# Substitutions in a minibinder against a YkgJ family cysteine cluster protein

The starting design is a 67-residue minibinder, modelled with its third strand paired along an exposed strand of the target, a YkgJ family cysteine cluster protein from Pseudomonadota. All structures and binding outcomes described here come from computation, not measurement.

Target: MNFETSTRSCQPCTARCDGWVRINVFDQPVLPGKPCPHSAGPPTKHGGGGCKIYAERPLDPCVNFSCGWVREASHLPAWMKPNEAKVIVLPAWTTWRTFPVDLALPVGPMVPHKALKWLQQYSKEQFRPLIYTEQEVDRNGHFTGEQRVLGFGPPTFQQEMVELVRDRRLG

Starting design: MSERERRERRARRLRRAAEELARRQPLRVLSMDVSPDIFFLVMQLPDGSAIFIGLVPDGEFASLFRR

This is the structural model for those sequences.
Amino acid sequence: MNFETSTRSCQPCTARCDGWVRINVFDQPVLPGKPCPHSAGPPTKHGGGGCKIYAERPLDPCVNFSCGWVREASHLPAWMKPNEAKVIVLPAWTTWRTFPVDLALPVGPMVPHKALKWLQQYSKEQFRPLIYTEQEVDRNGHFTGEQRVLGFGPPTFQQEMVELVRDRRLG
Amino acid sequence: MSERERRERRARRLRRAAEELARRQPLRVLSMDVSPDIFFLVMQLPDGSAIFIGLVPDGEFASLFRR
């Protein structure tokens, strides 16, 4: 008796390597505006894409990473693939009380409106507070390294967000 | 530019981002601290849901939510 699993694949998506999930690869920081030096970027009709050192990728953070779209196929619609919807969803990234809290990281400066509206509605329907970010961009269109953190959920969840910011400033 | 001036610029940018959000939908401010040391806003939508917006320096996001 076999249990069939999702056949979703992140290929040819390179959103993590392009800096939208903040990581270190061989002690090189990968963040918005500073893509992994081993990334060829997303594929185009003229070629490109993927990892230039694929066979030599470190186990962490590269080989072991799986985006939420691949893992949560039954819950996230097909159009929410990161390089298409321009958002990376990491389900149950943390918890609040007994509720899972989802994290959404934009591929770009902000989560696109269509994806954000869907995620906010999903959050309400499933009682899953949502945390998402927006990247600060200067007048020339360059990422500054600062980001805004946004929380979506009931007012009591937002009290926890307030306390986290206050504790960071006090400590 | 001084550190105080940098903080004031960041606070103004947060305020502008919140005003832009409020123009797109009716929001009521529940809580706010937009000062040199602390930057957040909590706003409530008509359906009772709420939105938090705050500033986090690059590299510190994960430490806020420790996993």

The binder's F52, G54 and V56 form backbone hydrogen bonds with the target's G151, V149 and Q147. Arginines on the binder's first helix reach the target's E136 and E146, its second strand lies against the target helix bearing V162 and R166, and its second helix covers a hydrophobic patch around the target's W93 and I131. Substituted positions are always the binder's.

## Design 1: I51→P

I51→P is predicted to weaken binding. I51, in the third strand, only grazes the target's G151, F152 and Q158, yet with proline the model cannot place the binder reliably. Proline lacks a backbone NH and probably distorts the pairing strand.

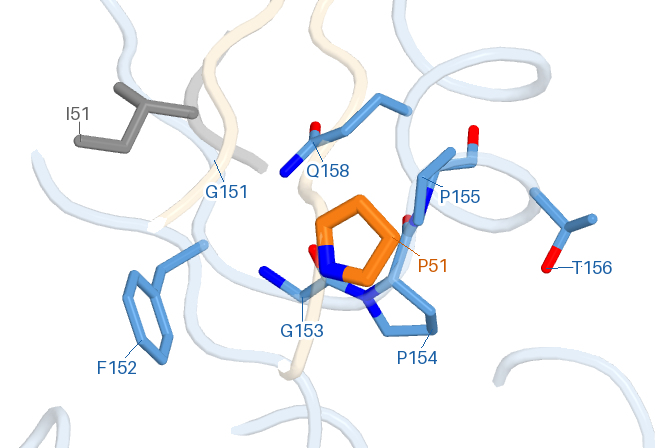
I51→P overlaid on the earlier pose near the target's G151, F152 and Q158, with the old side chain gray, the new one orange and target residues blue. In every panel, a dashed line is a polar contact in that particular model; the discussion ignores those that don't recur across predictions.

## Design 2: F39→L/L64→A

With F39→L/L64→A, predicted affinity is lower. F39, in the second strand, brushes the target's V165, while L64, in the second helix, rests against the target's R168. The smaller pair yields no dependable docking, and either loss of hydrophobic bulk could be responsible.

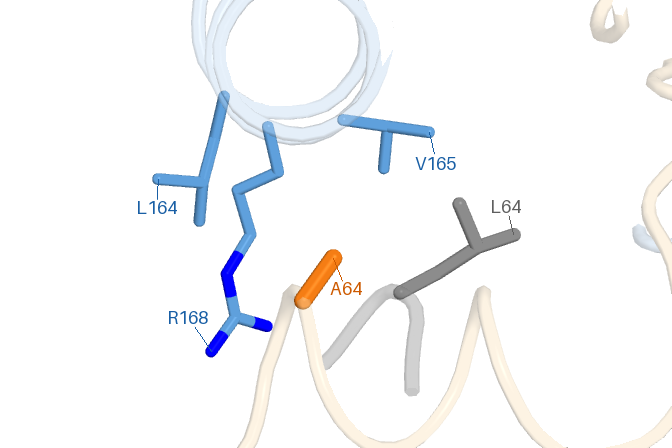
L64→A beside the target's L164, V165 and R168.

## Design 3: F61→A

F61→A is predicted to strengthen binding greatly and becomes the running best. In the second helix, phenylalanine contacts the target's W93, L103, I131, T133 and V149. Alanine keeps only V149 and adds a backbone hydrogen bond to the target's Q147, while the binder's I38 and F40 gain contact with the target's V165. Despite its broad contacts, the ring may have kept the binder from seating closely.

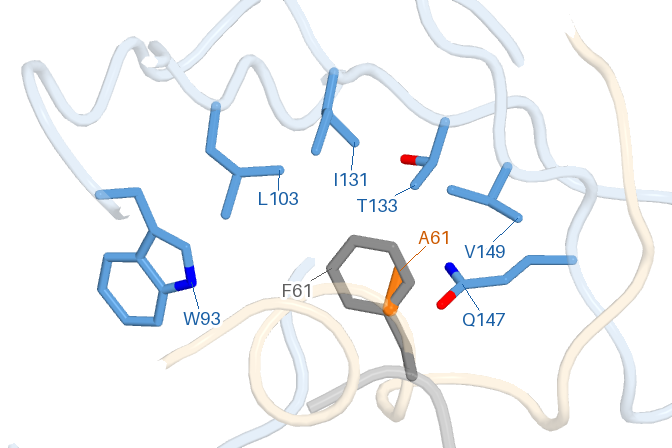
F61→A among the target's W93, L103, I131, T133, Q147 and V149.

## Design 4: I51→R

The design carrying I51→R is far less likely to bind, by the model. Isoleucine leans on the target's F152 in the running best, whereas arginine leaves the binding mode unresolved. A long, charged side chain seems a poor substitute for a compact, strand-favoring one here.

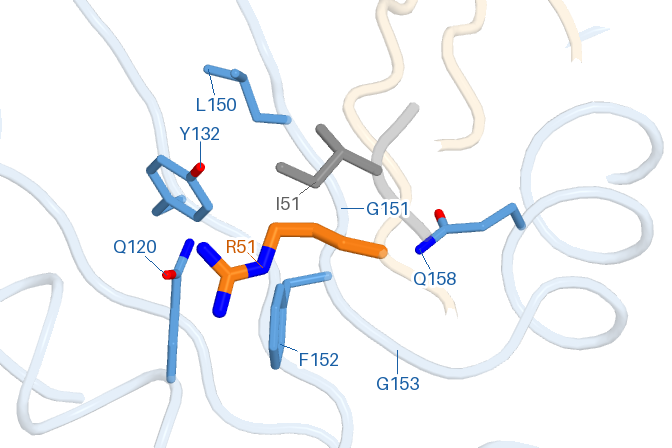
I51→R overlaid on the earlier pose near the target's Y132, L150 and F152.

## Design 5: G54→V/A62→E

Predicted binding is weaker for G54→V/A62→E. Valine preserves the third strand's backbone bond to the target's V149. In the second helix, glutamate trades alanine's contact and backbone bond with the target's W93 for a salt bridge to its R22 and contact with its L105. The binder's D58 and G59 also lose hydrogen bonds to the target's Q147. The new salt bridge may not repay these losses, though neither substitution is isolated.

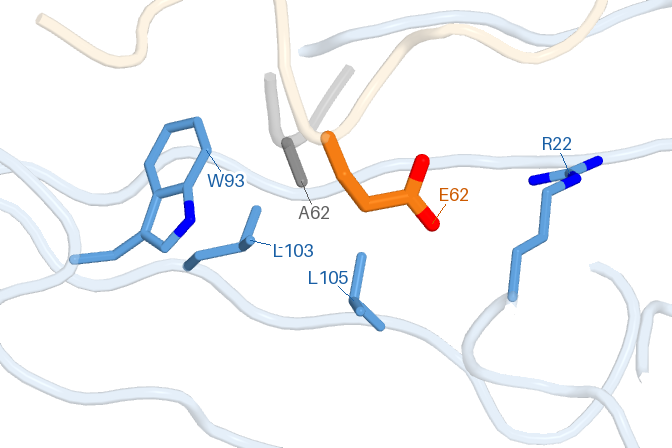
A62→E with the target's R22, W93, L103 and L105.

## Design 6: R13→L/V29→I

R13→L/V29→I is predicted to be advantageous, and both substitutions enter the running best. R13, in the first helix, gives up salt bridges to the target's E136 and E146 and a hydrogen bond to its T144. Neither leucine nor either first-strand residue at position 29 touches the target consistently. The binder's R12 and R16 now pair with the target's E146, replacing R10. The contacts do not explain the gain or show which substitution provides it.

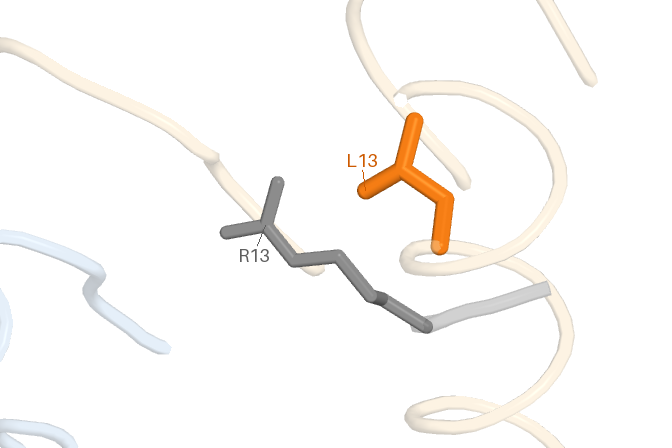
R13→L with the old binder overlaid on the new pose and no target residue near enough to draw.

## Design 7: S63→R

Predicted affinity is higher with S63→R, which is carried forward into the running best. This second-helix position only skims the target, at W93 with serine and at R168 and R169 with arginine. Elsewhere, the binder's R9 replaces R16 at the target's E146, while its I38 and L55 gain the target's R166 and E136, respectively. The benefit is probably indirect, since arginine gains no charge partner.

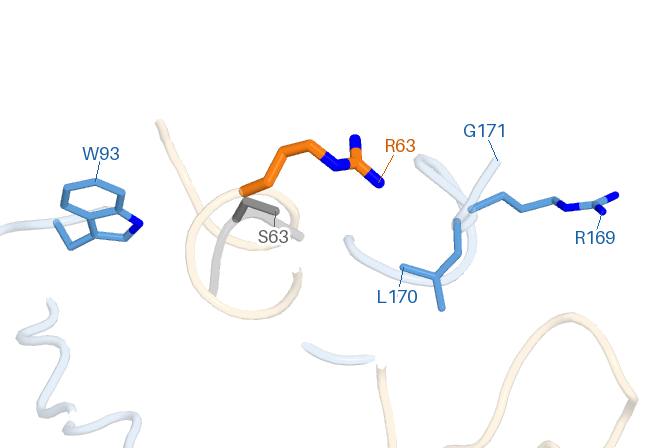
S63→R near the target's W93, R169, L170 and G171.

## Design 8: R16→Q/I53→K

R16→Q/I53→K is predicted to be severely damaging. Glutamine removes the first helix's salt bridge to the target's E136, along with a close approach to the like-charged target R148. Lysine still contacts the target's L150, but puts a charge where the third strand offered a hydrophobic surface. Either substitution could account for the decline.

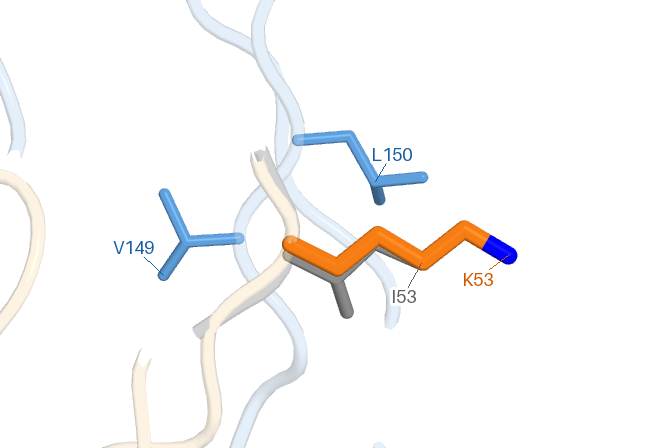
I53→K against the target's V149 and L150.

## Design 9: L55→M

L55→M lowers predicted affinity. Leucine in the third strand lies against the target's E136, E146 and R148, and methionine loses E136. Branched leucine may fill the space between these long side chains better than flexible methionine does.

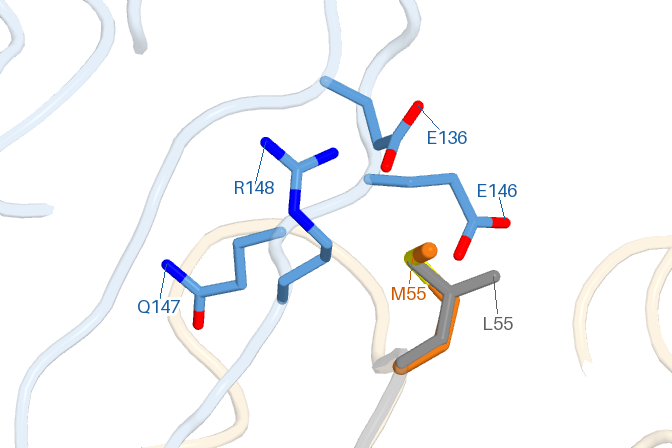
L55→M with the target's E136, E146, Q147 and R148.

## Design 10: E60→D

Predicted binding is much weaker after E60→D. In the second helix, E60 makes a backbone hydrogen bond to the target's Q147, whereas aspartate has only marginal contact with Q147 and the target's R22. The binder's V56 also loses its packing against Q147. Charge is unchanged, so the shorter side chain or aspartate's lower helix propensity may be the cause.

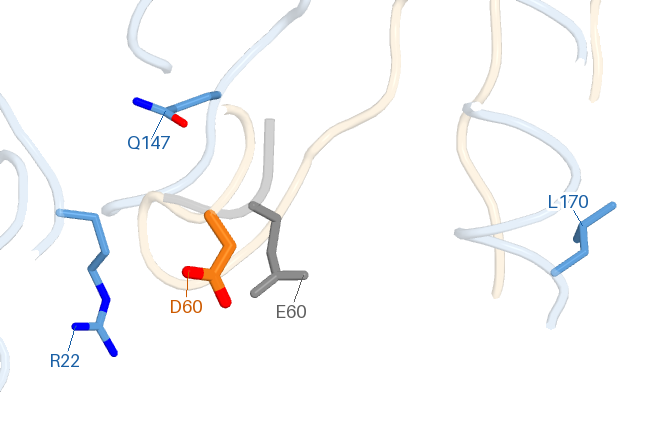
E60→D near the target's R22, Q147 and L170.

## Design 11: R9→A

By the model, R9→A makes the design less likely to bind. The first helix loses R9's salt bridge to the target's E146, and alanine makes no lasting contact. The binder's R16 takes over E146, but its L55 slips off the target's E136 and E146, suggesting incomplete compensation.

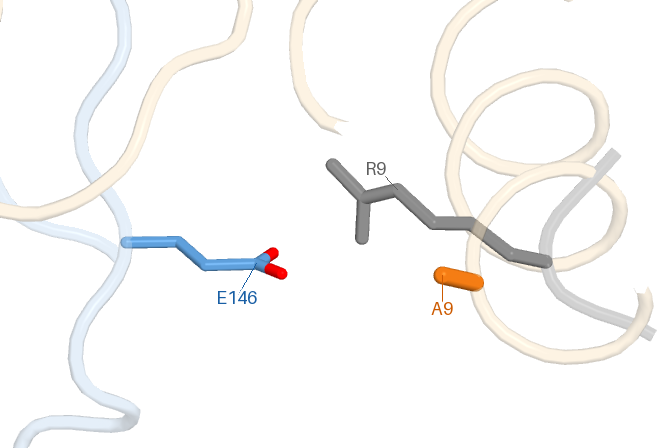
R9→A opposite the target's E146.

## Design 12: V56→S

V56→S is predicted to weaken binding sharply. Valine, in the third strand, both rests on the target's Q147 and pairs with its backbone. With serine, no convincing complex emerges. Serine could in principle make the same backbone bond, so valine's bulk and strand preference probably hold that bond in place.

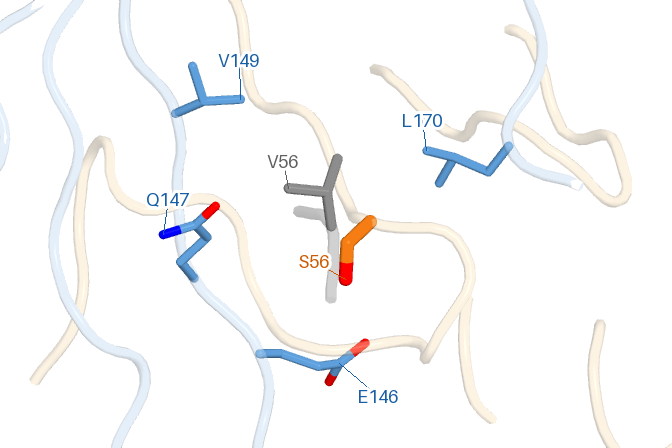
V56→S overlaid on the earlier pose by the target's E146, Q147, V149 and L170.

## Design 13: D33→E

Predicted affinity is far lower with D33→E. Both acids form a salt bridge from the first strand to the target's R166. However, the binder's V42 loses the target's V162, and its F52 loses the target's I131 and F157. Accommodating the longer side chain may loosen this hydrophobic center, a cost that new salt bridges elsewhere apparently do not offset.

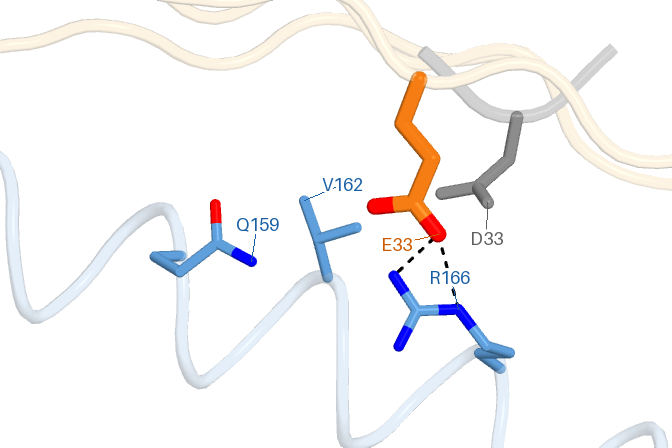
D33→E with the target's Q159, V162 and R166.

## Design 14: I51→L

I51→L is predicted to be damaging. Leucine contacts the target's L150 more firmly than isoleucine does, but the binder's F40, V42 and F52 lose the target's V149, V162 and I131, respectively. Together with the proline and arginine designs, this suggests that β-branched isoleucine matters mainly for shaping the strand.

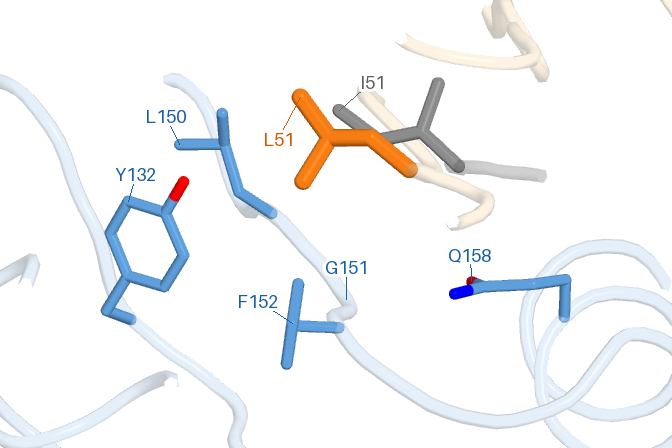
I51→L near the target's Y132, L150, G151, F152 and Q158.

## Design 15: R66→L

R66→L makes predicted binding much weaker. In the binder's terminal loop, R66 lies on the target's W93 and forms a backbone hydrogen bond to its R168. With leucine, the binder's placement is uncertain. Arginine can stack on an aromatic ring while keeping its charged tip solvated, which leucine may be unable to match.

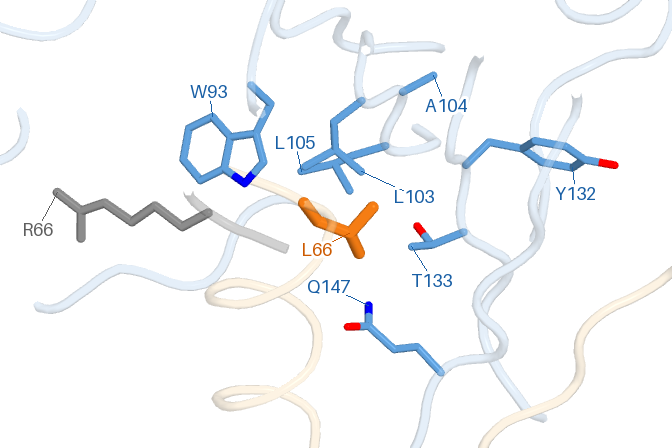
R66→L overlaid on the earlier pose near the target's W93, L103 and L105.

## Design 16: A50→G/F65→Y

The model rates A50→G/F65→Y as far less likely to bind. In the third strand, glycine loses alanine's contact with the target's P155, keeps the bond to its Q158 and adds a backbone bond to its G153. F65, in the second helix, nestles among the target's I131, V149, M161 and V165. In the now shifted pose, tyrosine instead meets the target's R22, L105 and Q147. The pocket may disfavor a hydroxyl, although glycine could also loosen the strand.

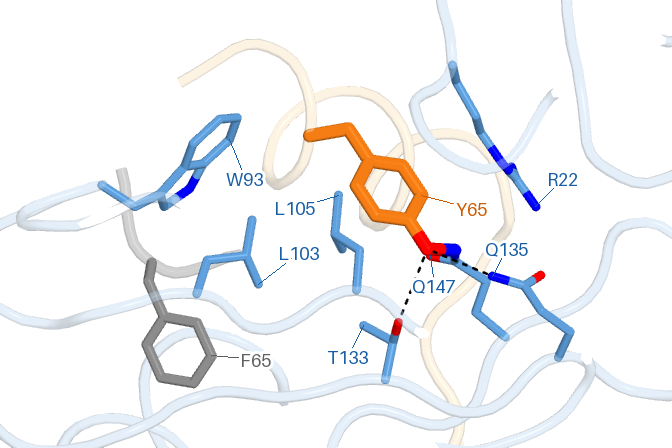
F65→Y with the old binder overlaid on the new pose, near the target's R22, W93, L105 and Q147.

## Design 17: D37→L/F65→R

D37→L/F65→R is predicted to be highly damaging. D37, in a loop, has only glancing contact with the target's R169 and L170, while F65 occupies the hydrophobic pocket. The pair gives no reliable bound arrangement. Burying arginine's charge is a plausible cause, but leucine's share cannot be separated.

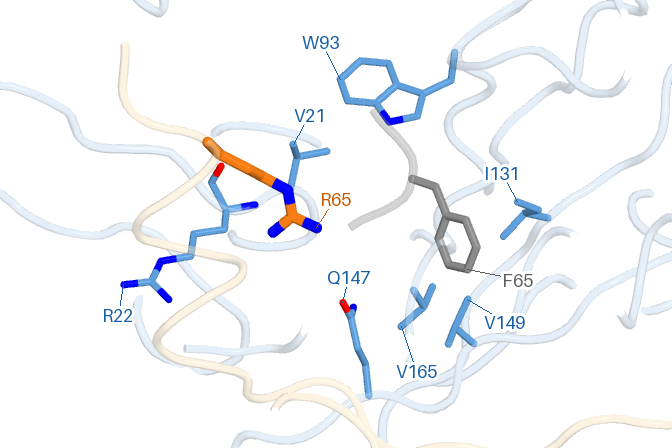
F65→R overlaid on the earlier pose near the target's W93, I131, V149 and V165.

## The final design and what the target favors

The overall best is design 7, combining R13→L/V29→I/F61→A/S63→R. Its interface is modelled with confidence, and its predicted binding is much stronger than that of the starting design.

Final design: MSERERRERRARLLRRAAEELARRQPLRILSMDVSPDIFFLVMQLPDGSAIFIGLVPDGEAARLFRR

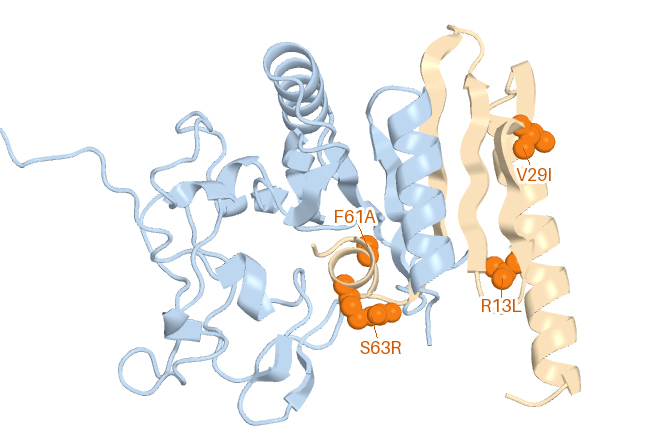
The final complex, with the target pale blue, the binder pale orange and side chains that differ from the start as orange spheres.

The predictions favor a well-formed binder strand whose F52, G54 and V56 pair with the target's G151, V149 and Q147, supported by β-branched I51 and V56 and by leucine at 55. The binder's F40, V42, F52 and F65 supply hydrophobic side chains to the target surface formed by I131, V149, M161, V162 and V165. Binder position 61 does much better with alanine than phenylalanine, and its backbone joins those of G59 and E60 in bonding to the target's Q147.

Around this center, the predictions favor binder arginines at 9, facing the target's E146, at 66, against its W93, and at 63, along with aspartate at 33, facing its R166, and glutamate at 60. They disfavor replacing I51, making position 56 small and polar, or swapping aspartate and glutamate at 33 or 60. Polar groups at 53 or 65 and glutamate at 62 also appear unfavorable, though these are seen only alongside other substitutions.